Designing a minibinder against POP5

The target is POP5 from a flowering plant, a protein subunit of the RNA-processing enzymes ribonuclease P and MRP.

Target sequence: MVGFKNRYMIMEVFLDPNRDLAVDDPIIITQFNVSKAIKDSILVNFGECGLASSFGSFQVKYVNPITKLCIIRASREEYQKVWSAITMVKSIGHCPVLFNLLDLSGSIRACRNAALKCDKAKFEQYKLVVGDRLTDDINNQMQNCLERIKILEH

Starting binder, 91 residues: MSEEEIQLQIQRILRLIAEIVRKMRERRAEKGEGFPPSPESAEEIEEELAPILRELRQLRQWAESGGDPEIFELLEFLIEFVEALRERLRQ

Predicted complex (target, then binder):
């Protein structure tokens, strides 16, 4: 990692276990909403100067609305600030959420490989939870998400 | 304890909480199979939650004396989250 310019953080989003992923709350975990939550947290915890220094230094590269897996790219110089800001997030919109780091990579290739593993494992968990409510549409959406991981660029 | 050290501990604790949430969801899915979940699985989760709650309360004390309101508020939120998880196990 030391020679790489970027850091890719694979994050999971988790909620109160009584919230059903398919029923209780519409998908609010989008690239836009995740990016906004991180920017707001940087502003609150590091101020306007902190946000200015990280501007353009991070990007939300991937969000799976089914598994709630996220990939955030940050610069080598700023990723610890971004990670701290993500740790401090307590909600997206009005929904209480928490983030946990699953993997940290320096290369997009390593990130794609780790994210595929994580998303496949999370989908097996999702299938267990939703049971008979699992539809062909959800299966197709999940396959499309996995294909998006395979084509991720820097 | 420095602010950086508290952040590292929170990040470790978040990993533990995420695993417990996963276990609770699996347990709840089993409940829908027509018989109650095992009391042993609830007891195992309770045993994992107890040290997490103790660590969070210790960190809250340090954060209170350290004067970082955002970390203190996060620790308050995490304690409430873990207490809510524990209450749900008893139902």
């Amino acid at each position: 990692m030391v020679g790489f310019k970027n850091r890719y953080m694979i994050m999971e989003v988790f909620l109160d276990p009584n919230r059903d992923l398919a029923v209780d709350d519409p998908i609010i975990i989008t690239q836009f909403n995740v990016s906004k939550a991180i920017k707001d947290s940087i502003l609150v915890n590091f101020g306007e100067c902190g946000l200015a220094s990280s501007f353009g230094s991070f990007q939300v590269k991937y969000v799976n609305p089914i598994t709630k897996l996220c990939i955030i790219r940050a610069s080598r110089e700023e990723y610890q600030k971004v990670w701290s800001a993500i740790t401090m997030v307590k909600s997206i919109g009005h929904c209480p959420v928490l983030f946990n780091l699953l993997d940290l990579s320096g290369s997009i290739r390593a990130c794609r490989n780790a994210a595929l593993k994580c998303d496949k494992a999370k989908f097996e968990q999702y299938k267990l939870v939703v049971g008979d409510r699992l539809t062909d549409d959800i299966n197709n959406q999940m396959q499309n998400c996995l294909e998006r991981i395979k084509i991720l660029e820097h | 304890m420095s602010e950086e050290e508290i952040q590292l501990q929170i990040q470790r604790i978040l990993r533990l909480i995420a695993e417990i949430v996963r276990k609770m969801r699996e347990r709840r899915a089993e409940k829908g199979e027509g018989f109650p979940p095992s009391p042993e699985s609830a007891e195992e989760i309770e045993e994992e939650l107890a040290p997490i709650l103790r660590e969070l309360r210790q960190l809250r004390q340090w954060a209170e004396s350290g004067g970082d309101p955002e970390i203190f508020e996060l620790l308050e939120f995490l304690i409430e989250f873990v207490e809510a998880l524990r209450e749900r196990l008893r139902q």

The site spans a sheet surface carrying target F14, L98 and N100, a helix carrying W83, T87 and M88, and the stretch from L15 to L21. The binder meets it with its first and third helices. Every structure here, and every gain, loss or tie, is a computed estimate rather than a measurement. Each candidate is made from, and compared with, the best binder so far, called the working design.

1. Is it true that L74N would leave binding unaffected? No, predicted binding drops sharply. Binder L74, on the third helix, rests against target T87, M88 and K90. With asparagine there, no reliable bound arrangement emerges. A small polar amide is probably a poor substitute for leucine against methionine and the carbon portions of threonine and lysine.

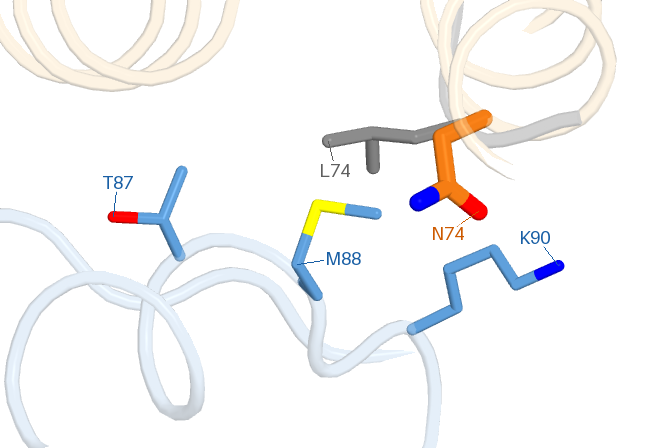
L74N laid onto the earlier design's pose near target T87, M88 and K90, with the old side chain gray, the new one orange and target residues blue. Here and below, any dashes link polar atoms that lie close in one sampled model; the text goes by what most predictions agree on, which may be fewer bonds.

2. In which direction does R28Y/L85F push binding? Steeply downward, by prediction. On the first helix, binder R28 only grazes target P17 and N18, whereas tyrosine lies against V129. On the third, position 85 touches target P17 as either leucine or phenylalanine. Binder R22 loses target Q125. These modest changes do not explain so large a fall, and neither edit can be blamed alone.

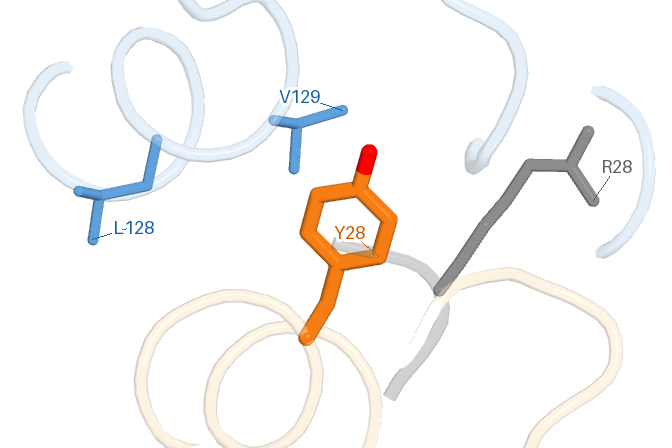
R28Y near target L128 and V129, with the old binder laid onto the new pose.

3. Should we expect L74F/F77Y to boost binding? No, expect essentially no change. Phenylalanine at binder 74 keeps target T87, M88 and K90 and also reaches L98. Tyrosine at 77 keeps target K90, P96 and L98 and adds hydrogen bonds to the backbone of K90 and V97. The patch seems to accept both rings, but more contacts bring no clear gain, so the working design stands.

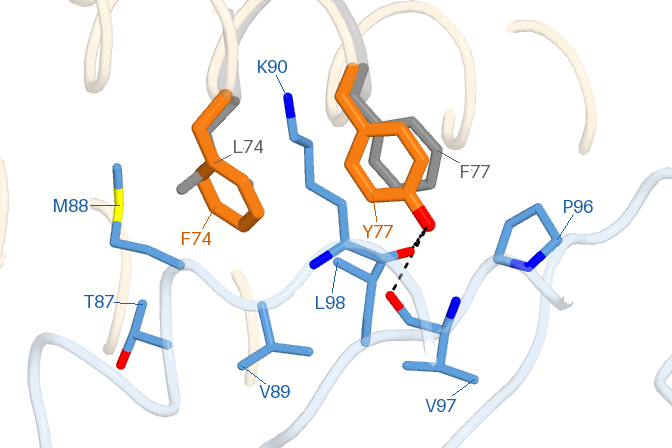
L74F/F77Y among target T87, M88, K90, P96, V97 and L98.

4. Does R25I make the binder stick better? No, it makes predicted binding worse. Position 25, on the first helix, touches target L21 with either side chain. Elsewhere, binder A84 gains target P17, but I17 loses F14, and F81 loses both F14 and L15. Arginine's length and charge may suit this partly polar edge better than a short, branched hydrocarbon.

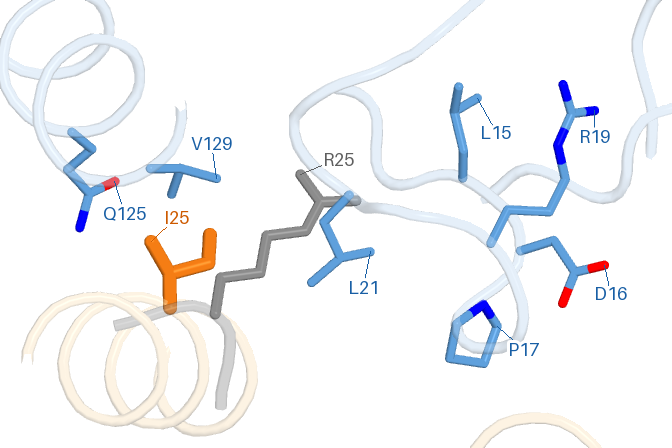
R25I with target P17, L21, Q125, V129 and neighboring residues.

5. Is it true that V21A would leave binding unaffected? No, computed binding falls. Alanine, on the first helix, still touches target F14 as valine did, but binder I17 and F81 lose that ring, and F81 also loses target D16. New contacts from binder E26 to target Q125 and from A29 to V129 do not compensate. Valine's extra two carbons plausibly help fill the space around F14.

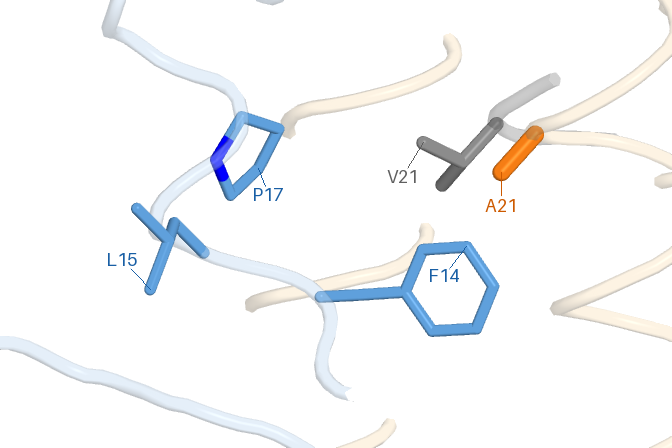
V21A beside target F14, L15 and P17.

6. In which direction does Q11H/F77M push binding? Far downward, in the model. Histidine at binder 11 stays against target W83 and T87 but lacks glutamine's hydrogen bond to T87. Methionine at 77 keeps only target K90, giving up P96 and L98. The binder shifts, and its first helix loses contacts with target L98, N100 and F14. The missing hydrogen bond, the missing broad ring, or both could be responsible.

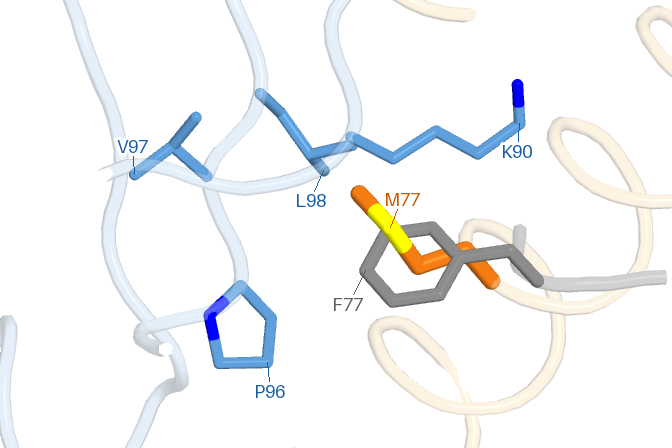
F77M with target K90, P96, V97 and L98.

7. Should we expect L74H to boost binding? No, expect a large decline. Histidine keeps target M88 and K90 and trades leucine's packing on T87 for a hydrogen bond to its backbone. Binder Q11 loses its own bond to T87, and I71 loses M88, while gains such as a salt bridge from binder R25 to target D20 fail to rescue it. Since phenylalanine was tolerated alongside F77Y and asparagine was not tolerated alone, polarity is a likelier problem than ring size.

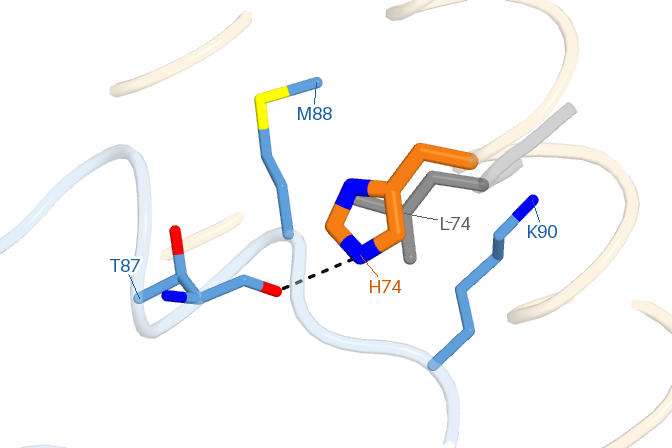
L74H with target T87, M88 and K90.

8. Does R15L make the binder stick better? No, predicted binding is much worse. Binder R15, on the first helix, is linked to target N100 by a backbone hydrogen bond, and the leucine variant finds no dependable placement. Leucine's branched bulk may fit badly beside N100, though the contacts cannot confirm this.

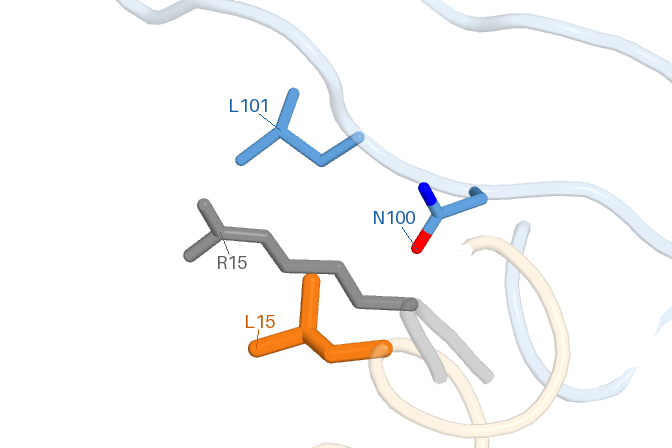
R15L near target N100 and L101.

9. Is it true that R22F/L74V would leave binding unaffected? No, modelled binding falls heavily. Binder R22 lies against target Q125 and L74 against T87, M88 and K90, but the edited binder has no convincing pose. Valine may be too short for its patch, or phenylalanine unsuited to the polar surroundings of Q125. The pair cannot tell us which.

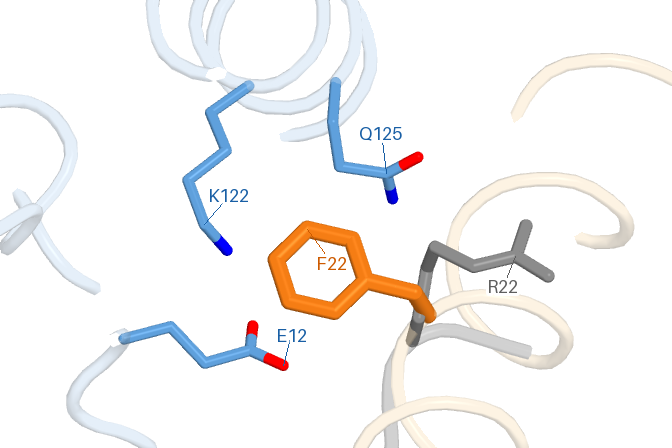
R22F laid onto the earlier design's pose, near target E12, K122 and Q125.

10. In which direction does A18V push binding? Sharply downward, by prediction. Valine touches target F14 and N100 just as alanine does. Along the same helix, however, binder R15 loses its hydrogen bond to N100, I17 loses F14, and R22 loses Q125. Binder R25 and A84 gain contacts without making up the deficit. The helix probably sits so close to the sheet here that extra bulk acts as a wedge.

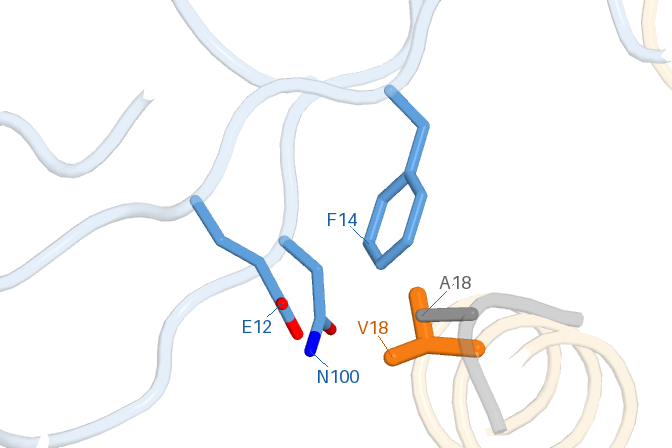
A18V with target E12, F14 and N100.

11. Should we expect E26R/R28K to boost binding? No, expect it to stay about level. Binder position 26 hardly reaches target Q125 with either charge. Lysine at 28 replaces arginine's faint contact with P17 and N18 by a hydrogen bond to the backbone of target L21. Binder I17 and F81 lose target F14, and R22 loses Q125, so those losses alone are not enough to explain the earlier declines. Neither edit is kept.

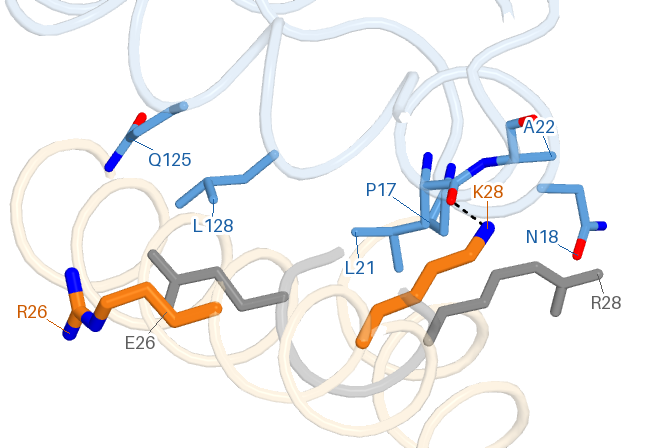
E26R/R28K near target P17, N18, L21, Q125 and L128.

12. Does E3R/R15A make the binder stick better? Yes, it improves predicted binding. Binder E3, at the start of the first helix, has no lasting target contact, whereas arginine hydrogen bonds to target N45. Alanine at 15 preserves the backbone hydrogen bond to N100, which evidently needs no arginine. Binder Q7 gains target M88 and A84 gains P17, while contacts with Q125, D16 and N18 are lost. The new bond or a better fit at 15 could account for the gain. Both edits enter the working design.

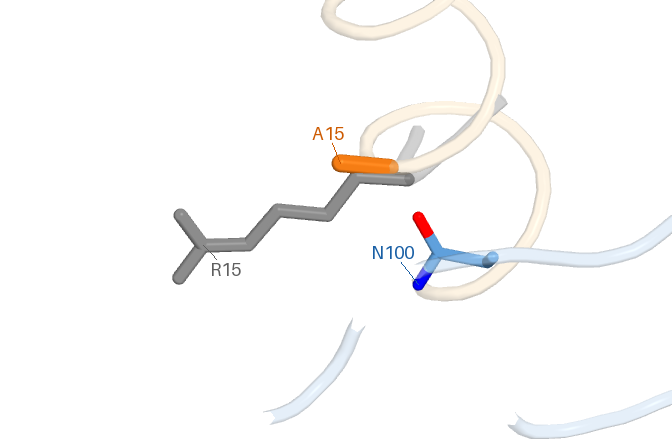
R15A beside target N100.

13. Is it true that F81I would leave binding unaffected? No, computed binding drops steeply. In the working design, binder F81 on the third helix spans target F14, P17 and L98. With isoleucine, no trustworthy complex forms. Being hydrophobic seems insufficient here: bridging those residues probably takes the reach and flat face of a ring.

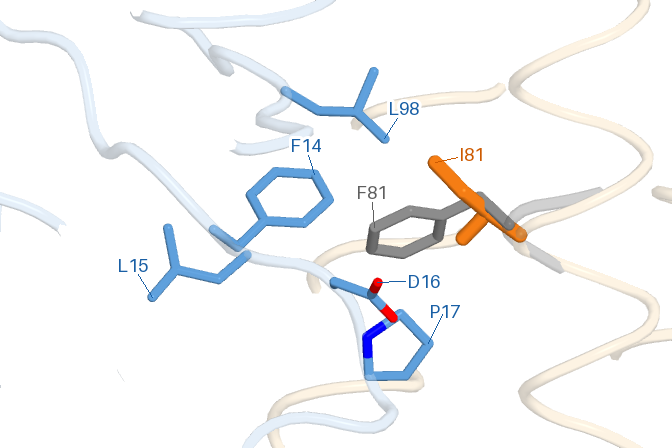
F81I laid onto the earlier design's pose, near target F14, L15, D16, P17 and L98.

14. In which direction does L14T push binding? Nowhere much; the prediction stays put. Threonine on the first helix retains leucine's contact with target L98. Binder F77 and L78 lose L98 and F81 loses F14, while R22 gains a salt bridge to target E12 and R25 gains F14. These changes may offset one another. The working design keeps its leucine.

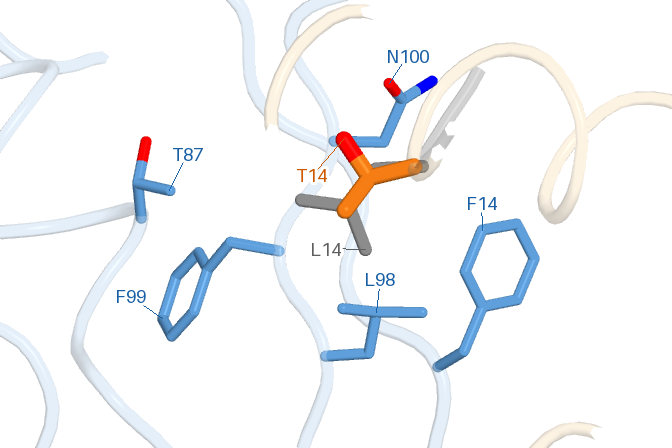
L14T among target F14, T87, L98, F99 and N100.

15. Should we expect E33R to boost binding? Yes, a boost is predicted. Binder E33, at the far end of the first helix, makes no consistent target contact, and arginine merely brushes target L128. Binder R25 also gains target F14. So little direct contact leaves the gain largely unexplained, although the charge reversal could matter at longer range. The edit is carried forward.

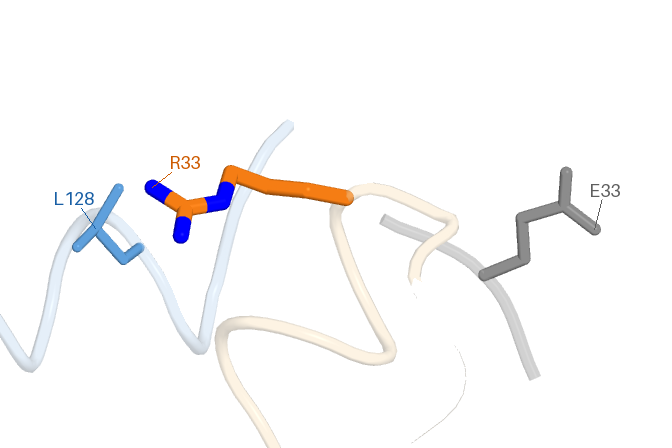
E33R near target L128, with the old binder laid onto the new pose.

The best design overall carries E3R/R15A/E33R. It is predicted to bind better than the starting binder, with a confidently modelled interface.

Final sequence: MSREEIQLQIQRILALIAEIVRKMRERRAEKGRGFPPSPESAEEIEEELAPILRELRQLRQWAESGGDPEIFELLEFLIEFVEALRERLRQ

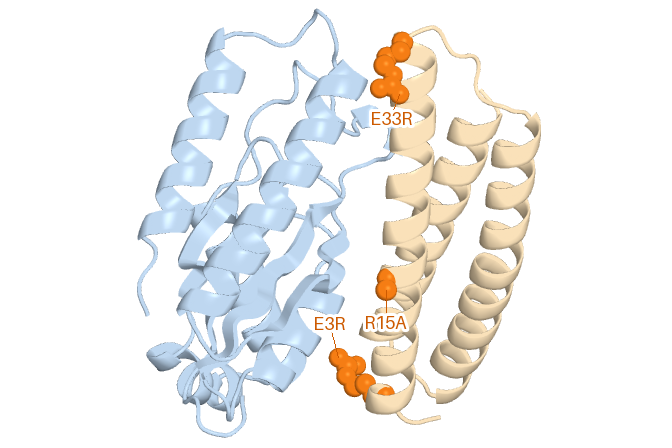
The whole final complex, with the target pale blue, the binder pale orange and the side chains that differ from the start as orange spheres.

What does this target want from a binder? The predictions favor a nonpolar center with well-matched sizes: alanine at binder 18 against target F14 and N100, valine at 21 against F14, and phenylalanine at 81 across F14, P17 and L98. They favor a sizable hydrophobe at 74 against target M88 and K90, and are consistent with an aromatic ring at 77 over P96 and L98. Position 14 accepts leucine or threonine.

Around that center, the best model keeps binder Q11 bonded to target T87 and A15 bonded to N100. Arginines line the rim: R3 reaches target N45, R25 and R28 pair with D20 (although R25 also lies near the like-charged K122), and R33 helps for reasons that remain unclear. The predictions argue against polar residues at 74, leucine at 15, added bulk at 18, trimming 21 to alanine, and isoleucine at 25 or 81. An extra contact is not by itself a sign of better predicted binding.